Client: What surface does my antibody Fv cover on its target, a type II toxin-antitoxin system RelE/ParE family toxin from Flavobacteriaceae?

Target: MSNDRYSIFWTSIAKQSYVNELDFIKYKWNLKEVEKFMHMVEHQLSLLSNNVLQGRLSVKTGIYKLMISKQTSLFYVYRKDKKQIDLLLFWNNSKNPKALKNLLSKFKS

Starting binder: VH: QVQLVQSGAEVKKPGASVKVSCKAFGYTFTDPQIHWVRQAPGQGLEWVGWINPKSGNTNYAQKFQGRVTMTRDTSISTAYMELSRLRSDDTAVYYCARSFPLDDGMNIWGQGTMVTVSS VL: DIQMTQSPSSVSASVGDRVTIACRASESTNSFLNWYQQRPGKAPQLLIYAYKILHSGVPSRFSGSGSGTDFTLTINSLQPEDFATYYCQQSNGGTVTFGGGTKLEIK

Here is the predicted structure of the unmutated complex.
Amino acid sequence: MSNDRYSIFWTSIAKQSYVNELDFIKYKWNLKEVEKFMHMVEHQLSLLSNNVLQGRLSVKTGIYKLMISKQTSLFYVYRKDKKQIDLLLFWNNSKNPKALKNLLSKFKS
Amino acid sequence: QVQLVQSGAEVKKPGASVKVSCKAFGYTFTDPQIHWVRQAPGQGLEWVGWINPKSGNTNYAQKFQGRVTMTRDTSISTAYMELSRLRSDDTAVYYCARSFPLDDGMNIWGQGTMVTVSS
Amino acid sequence: DIQMTQSPSSVSASVGDRVTIACRASESTNSFLNWYQQRPGKAPQLLIYAYKILHSGVPSRFSGSGSGTDFTLTINSLQPEDFATYYCQQSNGGTVTFGGGTKLEIK
Repeated sequence: MSNDRYSIFWTSIAKQSYVNELDFIKYKWNLKEVEKFMHMVEHQLSLLSNNVLQGRLSVKTGIYKLMISKQTSLFYVYRKDKKQIDLLLFWNNSKNPKALKNLLSKFKS
Repeated sequence: QVQLVQSGAEVKKPGASVKVSCKAFGYTFTDPQIHWVRQAPGQGLEWVGWINPKSGNTNYAQKFQGRVTMTRDTSISTAYMELSRLRSDDTAVYYCARSFPLDDGMNIWGQGTMVTVSS
Repeated sequence: DIQMTQSPSSVSASVGDRVTIACRASESTNSFLNWYQQRPGKAPQLLIYAYKILHSGVPSRFSGSGSGTDFTLTINSLQPEDFATYYCQQSNGGTVTFGGGTKLEIK
């Protein structure tokens, strides 16, 4: 049995942006929708970790994008030497694309 | 109405076992993890472990490895915690609690079950 | 396992005061910090999750902040119902740890 499972690492920006998305959902809707979103993220990360799911790769940056929901996208990279996925950013899709580009430039190596 | 309802208080002698039940109402039992947390009189909160009701997978605090067993019956939306080889310092209120999926924030708590272990 | 250190272990304050309770984790984790309130004789109740988000029904005089390993709970303008014990909590690798608690008493 090959274990191709990747571990998940949350960068500080990923943690902060995830919490910002929870806060936005609570403000716009309610706590029930927050719990639903948390479950959705857990499920998607499990699929990602097990190589069942993969986001869209930007060849230019090496950053993957996964649509979590209509409102939220996840940006991440593989650290293949560590067998690890680094979560970079949970992004609210209604926000300014220029701000997204600026934030993602911080993760280029 | 989302709630967790626990079985009644227990008095046990040292060396016995106790099994506490935790019945869930008002939500899909199989999604969130169920935690067990205890509190000795006048003391803080101590995590015992969790069970995932969907898979049956468990994770126990090291202190309780070998003495605790957590199970569930999804047909009646009930989780169980059994603690064996009881000693007097196991005297505590035992709580079950439901957590968020990715955040072990325990958003719903049972009322607690007092377990008294005395000779 | 991570260790969660709360300070102070107890604090005496008056209605209307502002109180700050600190929680320090021994290391940063993939999990998020949570705060609980426990009134005497009652089960704990979730107060703040994801270190800063107020749980349903929690008054706005409560706030959470912090990052990394250092977190605080702030209560502005204490009310009589706020005299309780407060716990922080985090997890690491599927194991859960509570802080030792902070008992908030009326002066």

Consultant: It covers a mostly helical face and a short stretch of strand. The heavy chain (HC) lies over target Glu35, Met38 and Glu42, while the light chain (LC) reaches from target Trp10 across Val19 to Lys26. All structures here are models, and all outcomes are predictions from them, not measurements. Numbering is sequential along each chain, and residues without HC or LC belong to the target.

Client: I'm thinking about histidine in place of HC Arg98, with glutamine in place of LC Ser31. Worth it?

Consultant: Probably not; binding is predicted to fall relative to the parent, meaning the best design so far. HC Arg98 forms a salt bridge with Glu35, and the LC Ser31 backbone hydrogen-bonds to Lys15. The variant has no reliable pose. A shorter, mostly neutral histidine could forfeit the bridge, but the two effects can't be separated.

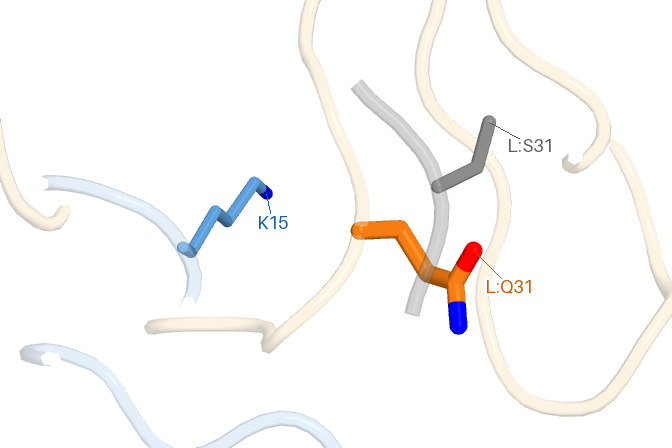
Glutamine in place of LC Ser31 near target Lys15, with the old side chain gray, the new one orange and the target's residues blue. Here and below, any dashes link polar atoms that lie close in one sampled model; the description keeps to bonds found in a majority of the models.

Client: Assess whether asparagine in place of LC Phe32 damages binding.

Consultant: It does; predicted binding suffers. The parent's ring nestles against Trp10, Lys15, Tyr18 and Val19. The variant can't be placed with confidence, but a small polar amide is presumably a poor substitute for that broad nonpolar surface.

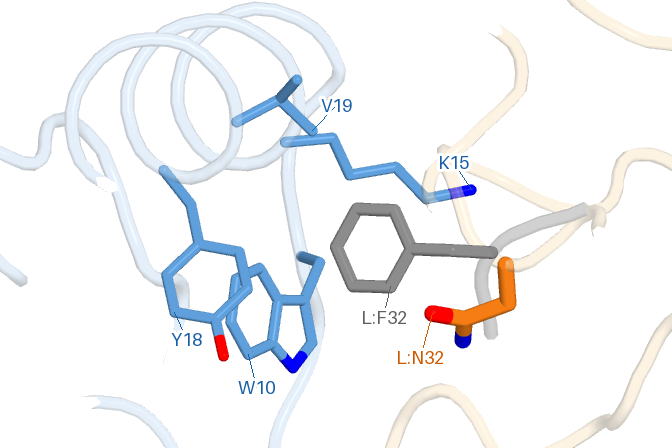
Asparagine in place of LC Phe32, laid onto the parent's pose, with target Trp10, Lys15, Tyr18 and Val19.

Client: Is it true, as my colleague thinks, that asparagine in place of HC Pro101, with glutamine in place of LC Ser28, weakens binding?

Consultant: Yes, the prediction sides with your colleague. HC Pro101 rests against Met38, His39 and Glu42, whereas LC Ser28 only grazes Lys15. The new contacts are uncertain. Losing proline may cost both packing and loop rigidity, though neither mutation is tested alone.

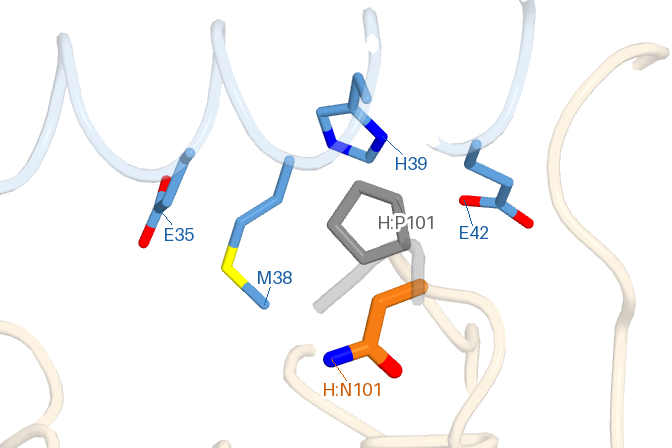
Asparagine in place of HC Pro101, with target Glu35, Met38, His39 and Glu42.

Client: What affinity change is expected for methionine in place of LC Asn30, with valine in place of LC Lys52?

Consultant: A predicted decrease. LC Asn30 hydrogen-bonds to the backbone of Ile8 and Trp10, while LC Lys52 leans on Val19 and hydrogen-bonds to Asn20. No dependable pose emerges, but neither nonpolar replacement is likely to reproduce those bonds.

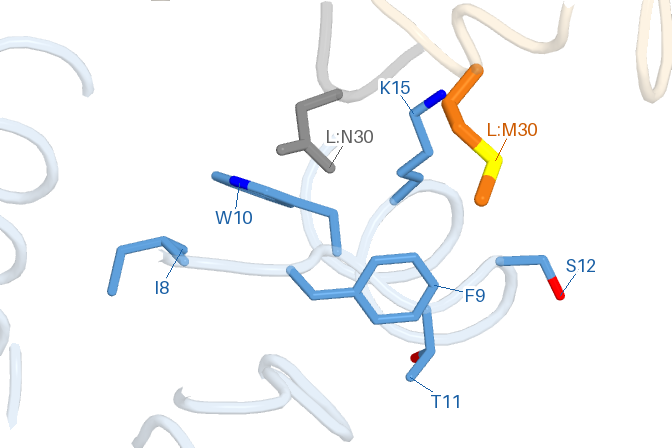
Methionine in place of LC Asn30, laid onto the parent's pose, with target Ile8, Phe9 and Trp10.

Client: For serine in place of LC Tyr51, indicate the direction of any change in binding.

Consultant: Downward: modelled binding deteriorates. This tyrosine, in the second LC binding loop, lies against Val19. Serine is probably too small to cover that hydrophobic side chain, although the variant's placement is unresolved.

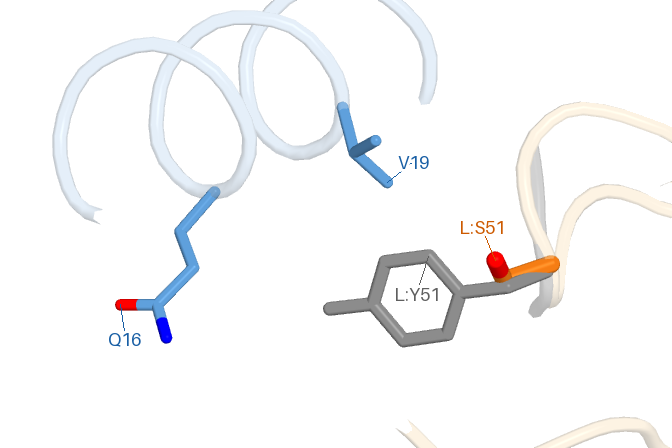
Serine in place of LC Tyr51, with target Gln16 and Val19.

Client: Is tyrosine in place of both HC Leu102 and LC Leu54 worth trying?

Consultant: Probably not; binding is predicted to drop. HC Leu102 fits against Tyr18, Val41 and Glu42, and LC Leu54 hydrogen-bonds to Lys26 through its backbone. The larger rings may crowd either site, but there is no trustworthy pose to confirm that.

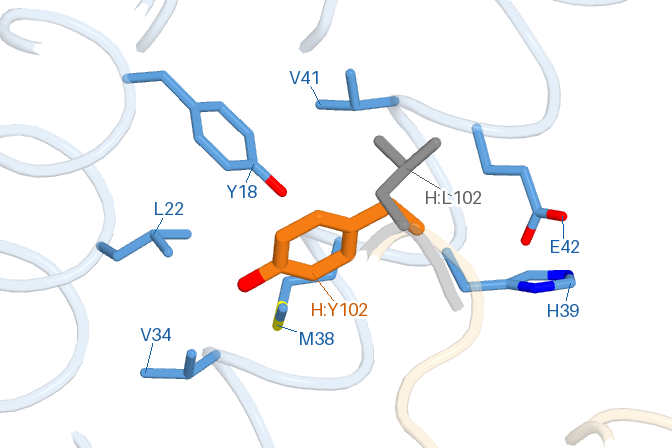
Tyrosine in place of HC Leu102, laid onto the parent's pose, with target Tyr18, Met38, Val41 and Glu42.

Client: Does glutamine in place of LC His55 damage binding?

Consultant: It does; computed binding suffers. The histidine only brushes Lys26 and Leu31, and the variant's position is uncertain, so the contacts don't explain this result.

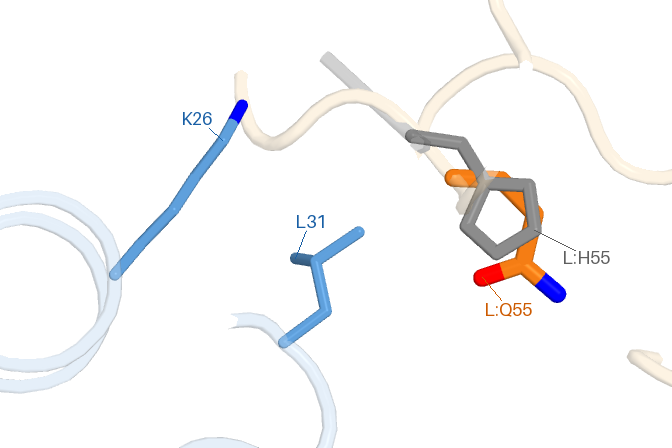
Glutamine in place of LC His55, with target Lys26 and Leu31.

Client: My colleague thinks histidine in place of HC Asp104 weakens binding. Is that true?

Consultant: No, it is predicted to bind far more strongly. The aspartate, in the third HC binding loop, has no lasting target contact. Histidine hydrogen-bonds to Tyr18 and sits against both Tyr18 and Met38. Its ring plausibly suits these neighbours by combining a flat packing surface with polar nitrogens, and removing a negative charge near an acidic helix may also help. This variant becomes the parent.

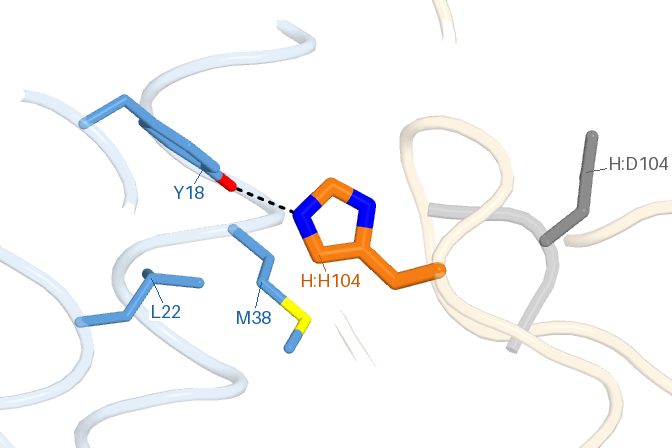
Histidine in place of HC Asp104, with target Tyr18, Leu22 and Met38.

Client: What is the expected affinity change for tyrosine in place of HC Leu102, with tryptophan in place of LC Phe32?

Consultant: A large predicted decrease. In this parent, HC Leu102 meets Val41 and Glu42, and LC Phe32 still lies among Trp10, Lys15, Tyr18 and Val19. The variant finds no convincing pose. Both mutations add bulk, so either might overfill its site.

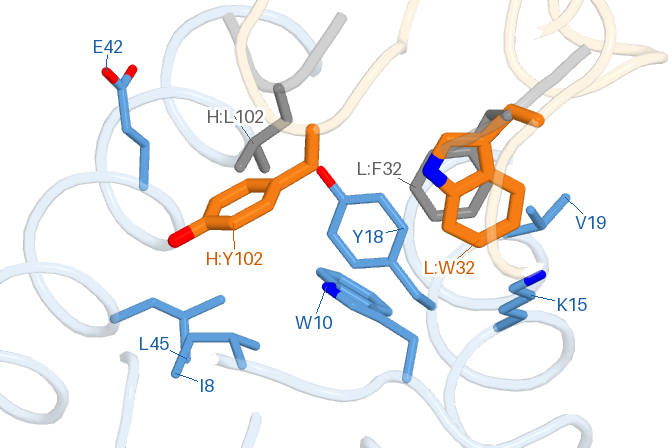
Tryptophan in place of LC Phe32 and tyrosine in place of HC Leu102, with target Trp10, Tyr18, Val19 and Glu42.

Client: Which way, if any, does binding move with valine in place of LC Ile53?

Consultant: Downward, by prediction. Isoleucine presses against Val19, Leu22 and Asp23, while valine only skims Val19, Asp23 and Lys26. LC Asn30 also loses its packing against Trp10. Isoleucine's extra carbon seems to supply the reach this helix requires.

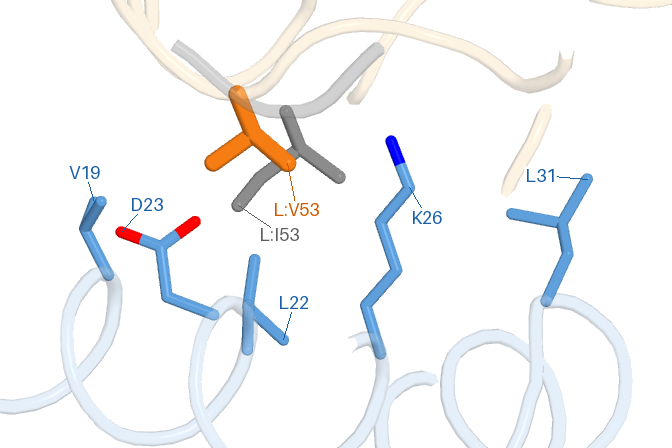
Valine in place of LC Ile53, with target Val19, Leu22, Asp23 and Lys26.

Client: I'm considering isoleucine in place of LC Tyr49, with arginine in place of LC Lys52. Worth it?

Consultant: Probably, yes. A gain in binding is predicted. The framework tyrosine lies against Val34 and Met38, whereas isoleucine hardly reaches Met38. Arginine keeps lysine's contacts: packing with Val19, a hydrogen bond to Asn20 and a salt bridge with Asp23. Elsewhere, LC Asn30 gains contact with Phe9, and LC His55 with Leu31. The chain may settle more snugly, but neither mutation can take sole credit. Both carry forward into the new parent.

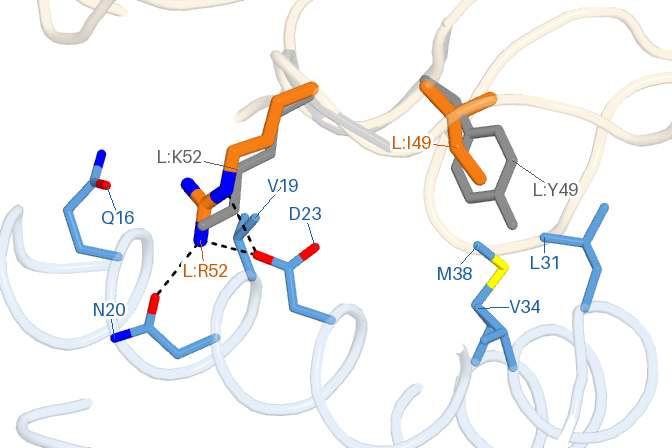
Arginine in place of LC Lys52 and isoleucine in place of LC Tyr49, with target Val19, Asn20, Asp23, Val34 and Met38.

Client: Assess whether isoleucine in place of LC Asn30 harms binding.

Consultant: It does; binding is expected to weaken. Asparagine hydrogen-bonds to the backbone of Ile8 and Trp10 and rests on Phe9 and Trp10. Isoleucine merely grazes Lys15, and the LC Ser31 backbone bond to Lys15 disappears too. The strand's exposed backbone apparently needs a polar partner.

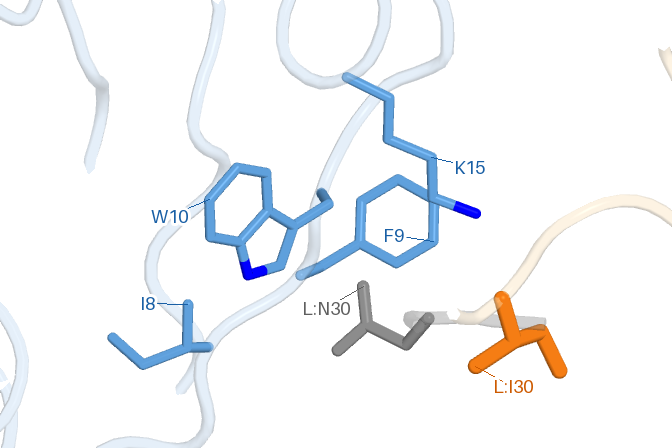
Isoleucine in place of LC Asn30, with target Ile8, Phe9, Trp10 and Lys15.

Client: Does lysine in place of HC Leu102, with tryptophan in place of LC Thr29, reduce binding, as my colleague thinks?

Consultant: Yes, modelled binding is poorer. Lysine keeps leucine's backbone hydrogen bond to Glu42 but loses its packing against Val41 and Glu42. Tryptophan retains threonine's backbone bond to Lys15. HC Arg98 loses its salt bridge, and HC Phe100 shifts from Glu35 and Met38 to His39. A charge at a packing position may unsettle the HC loop, though tryptophan could contribute.

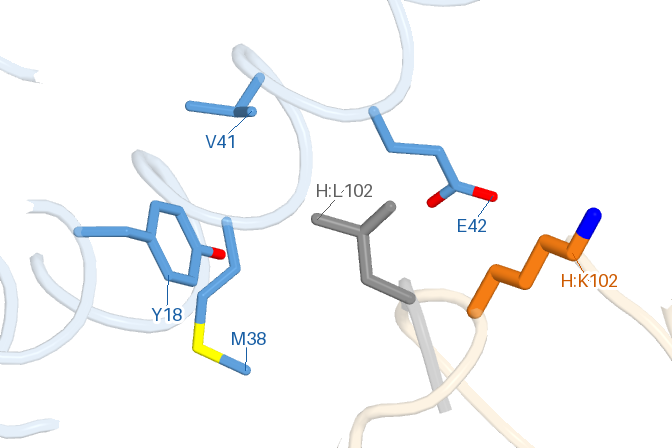
Lysine in place of HC Leu102, with target Tyr18, Met38, Val41 and Glu42.

Client: What affinity change should I expect from arginine in place of HC His104, with serine in place of LC Thr29?

Consultant: A large decrease is predicted. Serine preserves the backbone bond to Lys15. Arginine gives up histidine's hold on Tyr18, lying along Met38, His39 and Glu42, hydrogen-bonding to the Glu35 backbone and forming a salt bridge with Glu42. Meanwhile, HC Arg98 loses its bridge to Glu35. The new contacts apparently fail to repay those losses, although serine's share is unknown.

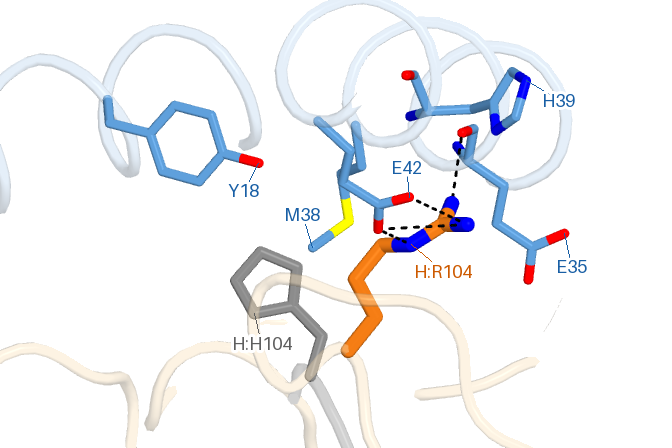
Arginine in place of HC His104, with target Tyr18, Glu35, Met38, His39 and Glu42.

Client: For phenylalanine in place of HC Pro101, with isoleucine in place of LC Ser56, give the direction of any change.

Consultant: Sharply downward, in the prediction. Proline contacts Met38, His39 and Glu42, but phenylalanine keeps only Glu42. LC position 56 scarcely meets Leu31 either way. Also lost are the HC Arg98 salt bridge, the HC Leu102 backbone bond to Glu42 and the LC His55 packing with Leu31. This suggests proline holds the loop in shape, though its effect isn't isolated.

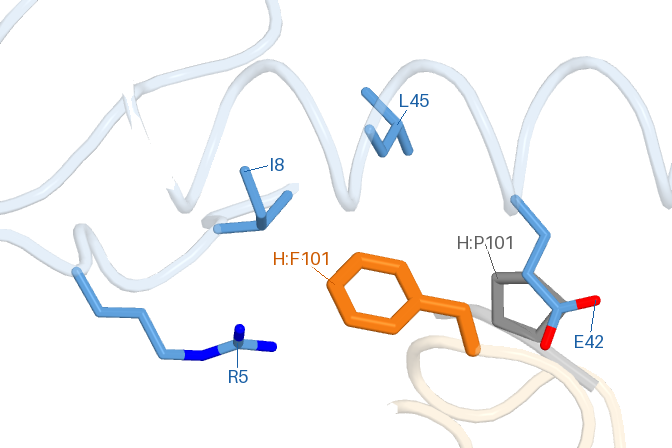
Phenylalanine in place of HC Pro101, the parent laid onto the new pose, with target Arg5, Ile8, Glu42 and Leu45.

Client: Would tyrosine in place of HC Pro32, with leucine in place of HC Phe100, be worth it?

Consultant: Probably, yes. Binding is predicted to improve. This proline, in the first HC binding loop, makes no consistent contact, while tyrosine lies against Glu35 and His39 and hydrogen-bonds to both. Leucine keeps phenylalanine's contact with Glu35 but not Met38. Tyrosine's reach and hydroxyl offer a plausible explanation, but the gain belongs to the pair. This variant becomes the parent.

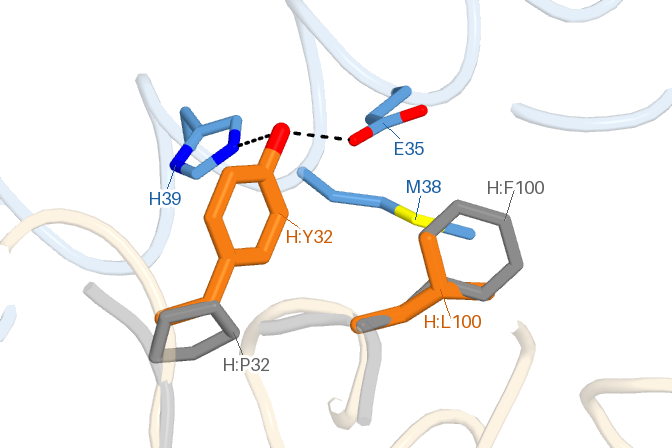
Leucine in place of HC Phe100 and tyrosine in place of HC Pro32, with target Glu35, Met38 and His39.

Client: Assess whether leucine in place of HC His104, with asparagine in place of LC Phe32, damages binding.

Consultant: It does; predicted binding suffers greatly. Leucine still meets Tyr18 and Met38 but lacks histidine's hydrogen bond. Asparagine holds none of the ring's contacts with Trp10, Lys15, Tyr18 and Val19. LC Thr29 also loses its bond to Lys15, and LC Asn30 its bonds to the strand, so the phenylalanine may brace that whole loop. Both mutations could contribute.

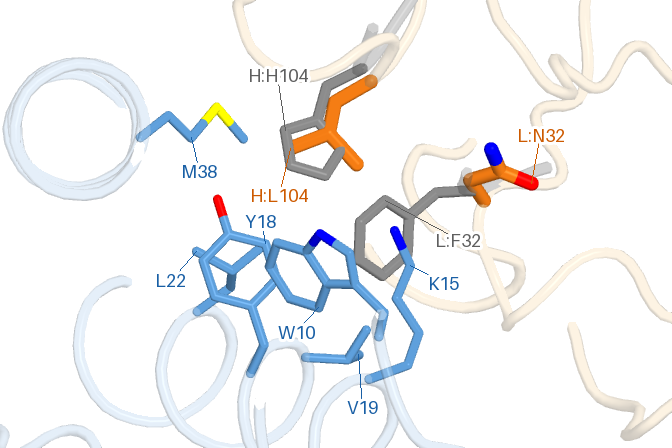
Leucine in place of HC His104 and asparagine in place of LC Phe32, with target Trp10, Lys15, Tyr18, Val19 and Met38.

Client: Which design ranks highest overall?

Consultant: The one carrying HC Tyr32, HC Leu100, HC His104, LC Ile49 and LC Arg52. Its predicted binding is far better than the starting design's, and its interface is modelled with confidence.

Its sequence: VH: QVQLVQSGAEVKKPGASVKVSCKAFGYTFTDYQIHWVRQAPGQGLEWVGWINPKSGNTNYAQKFQGRVTMTRDTSISTAYMELSRLRSDDTAVYYCARSLPLDHGMNIWGQGTMVTVSS VL: DIQMTQSPSSVSASVGDRVTIACRASESTNSFLNWYQQRPGKAPQLLIIAYRILHSGVPSRFSGSGSGTDFTLTINSLQPEDFATYYCQQSNGGTVTFGGGTKLEIK

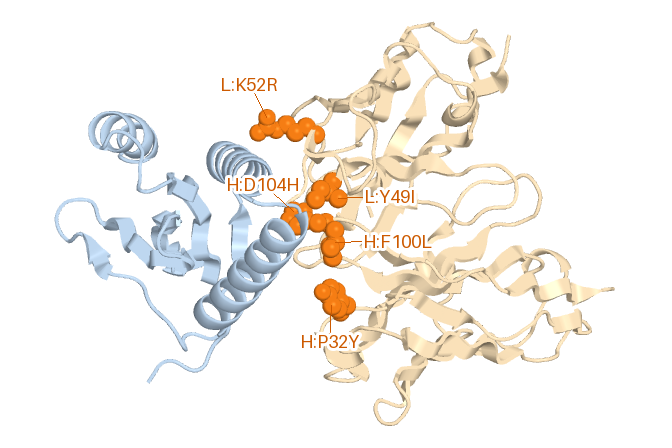
The whole final complex, target pale blue and binder pale orange, with side chains that differ from the start as orange spheres.

Client: So what does this target want from a binder?

Consultant: The predictions favor histidine at HC 104, combining a hydrogen bond to Tyr18 with packing against Tyr18 and Met38; it is the only mutation shown to help by itself. Around it, on evidence from paired mutations, they favor compact HC Pro101 and aliphatic HC Leu102 against the helix, HC Arg98 opposite Glu35, and HC Tyr32 reaching Glu35 and His39 alongside HC Leu100.

On the other chain, they favor the LC Asn30 amide against the strand backbone, the LC Phe32 ring against Trp10 and Tyr18, and LC Tyr51 and LC Ile53 covering Val19. Positively charged LC Arg52 faces Asp23 and is favored together with LC Ile49. LC His55 is worth keeping, though the reason is unclear.

They argue against shrinking the side chains around Val19, making LC 30 nonpolar, or putting large rings at HC 101 and HC 102. They also discourage adding contacts at the expense of the hydrogen bond to Tyr18 or the salt bridge with Glu35.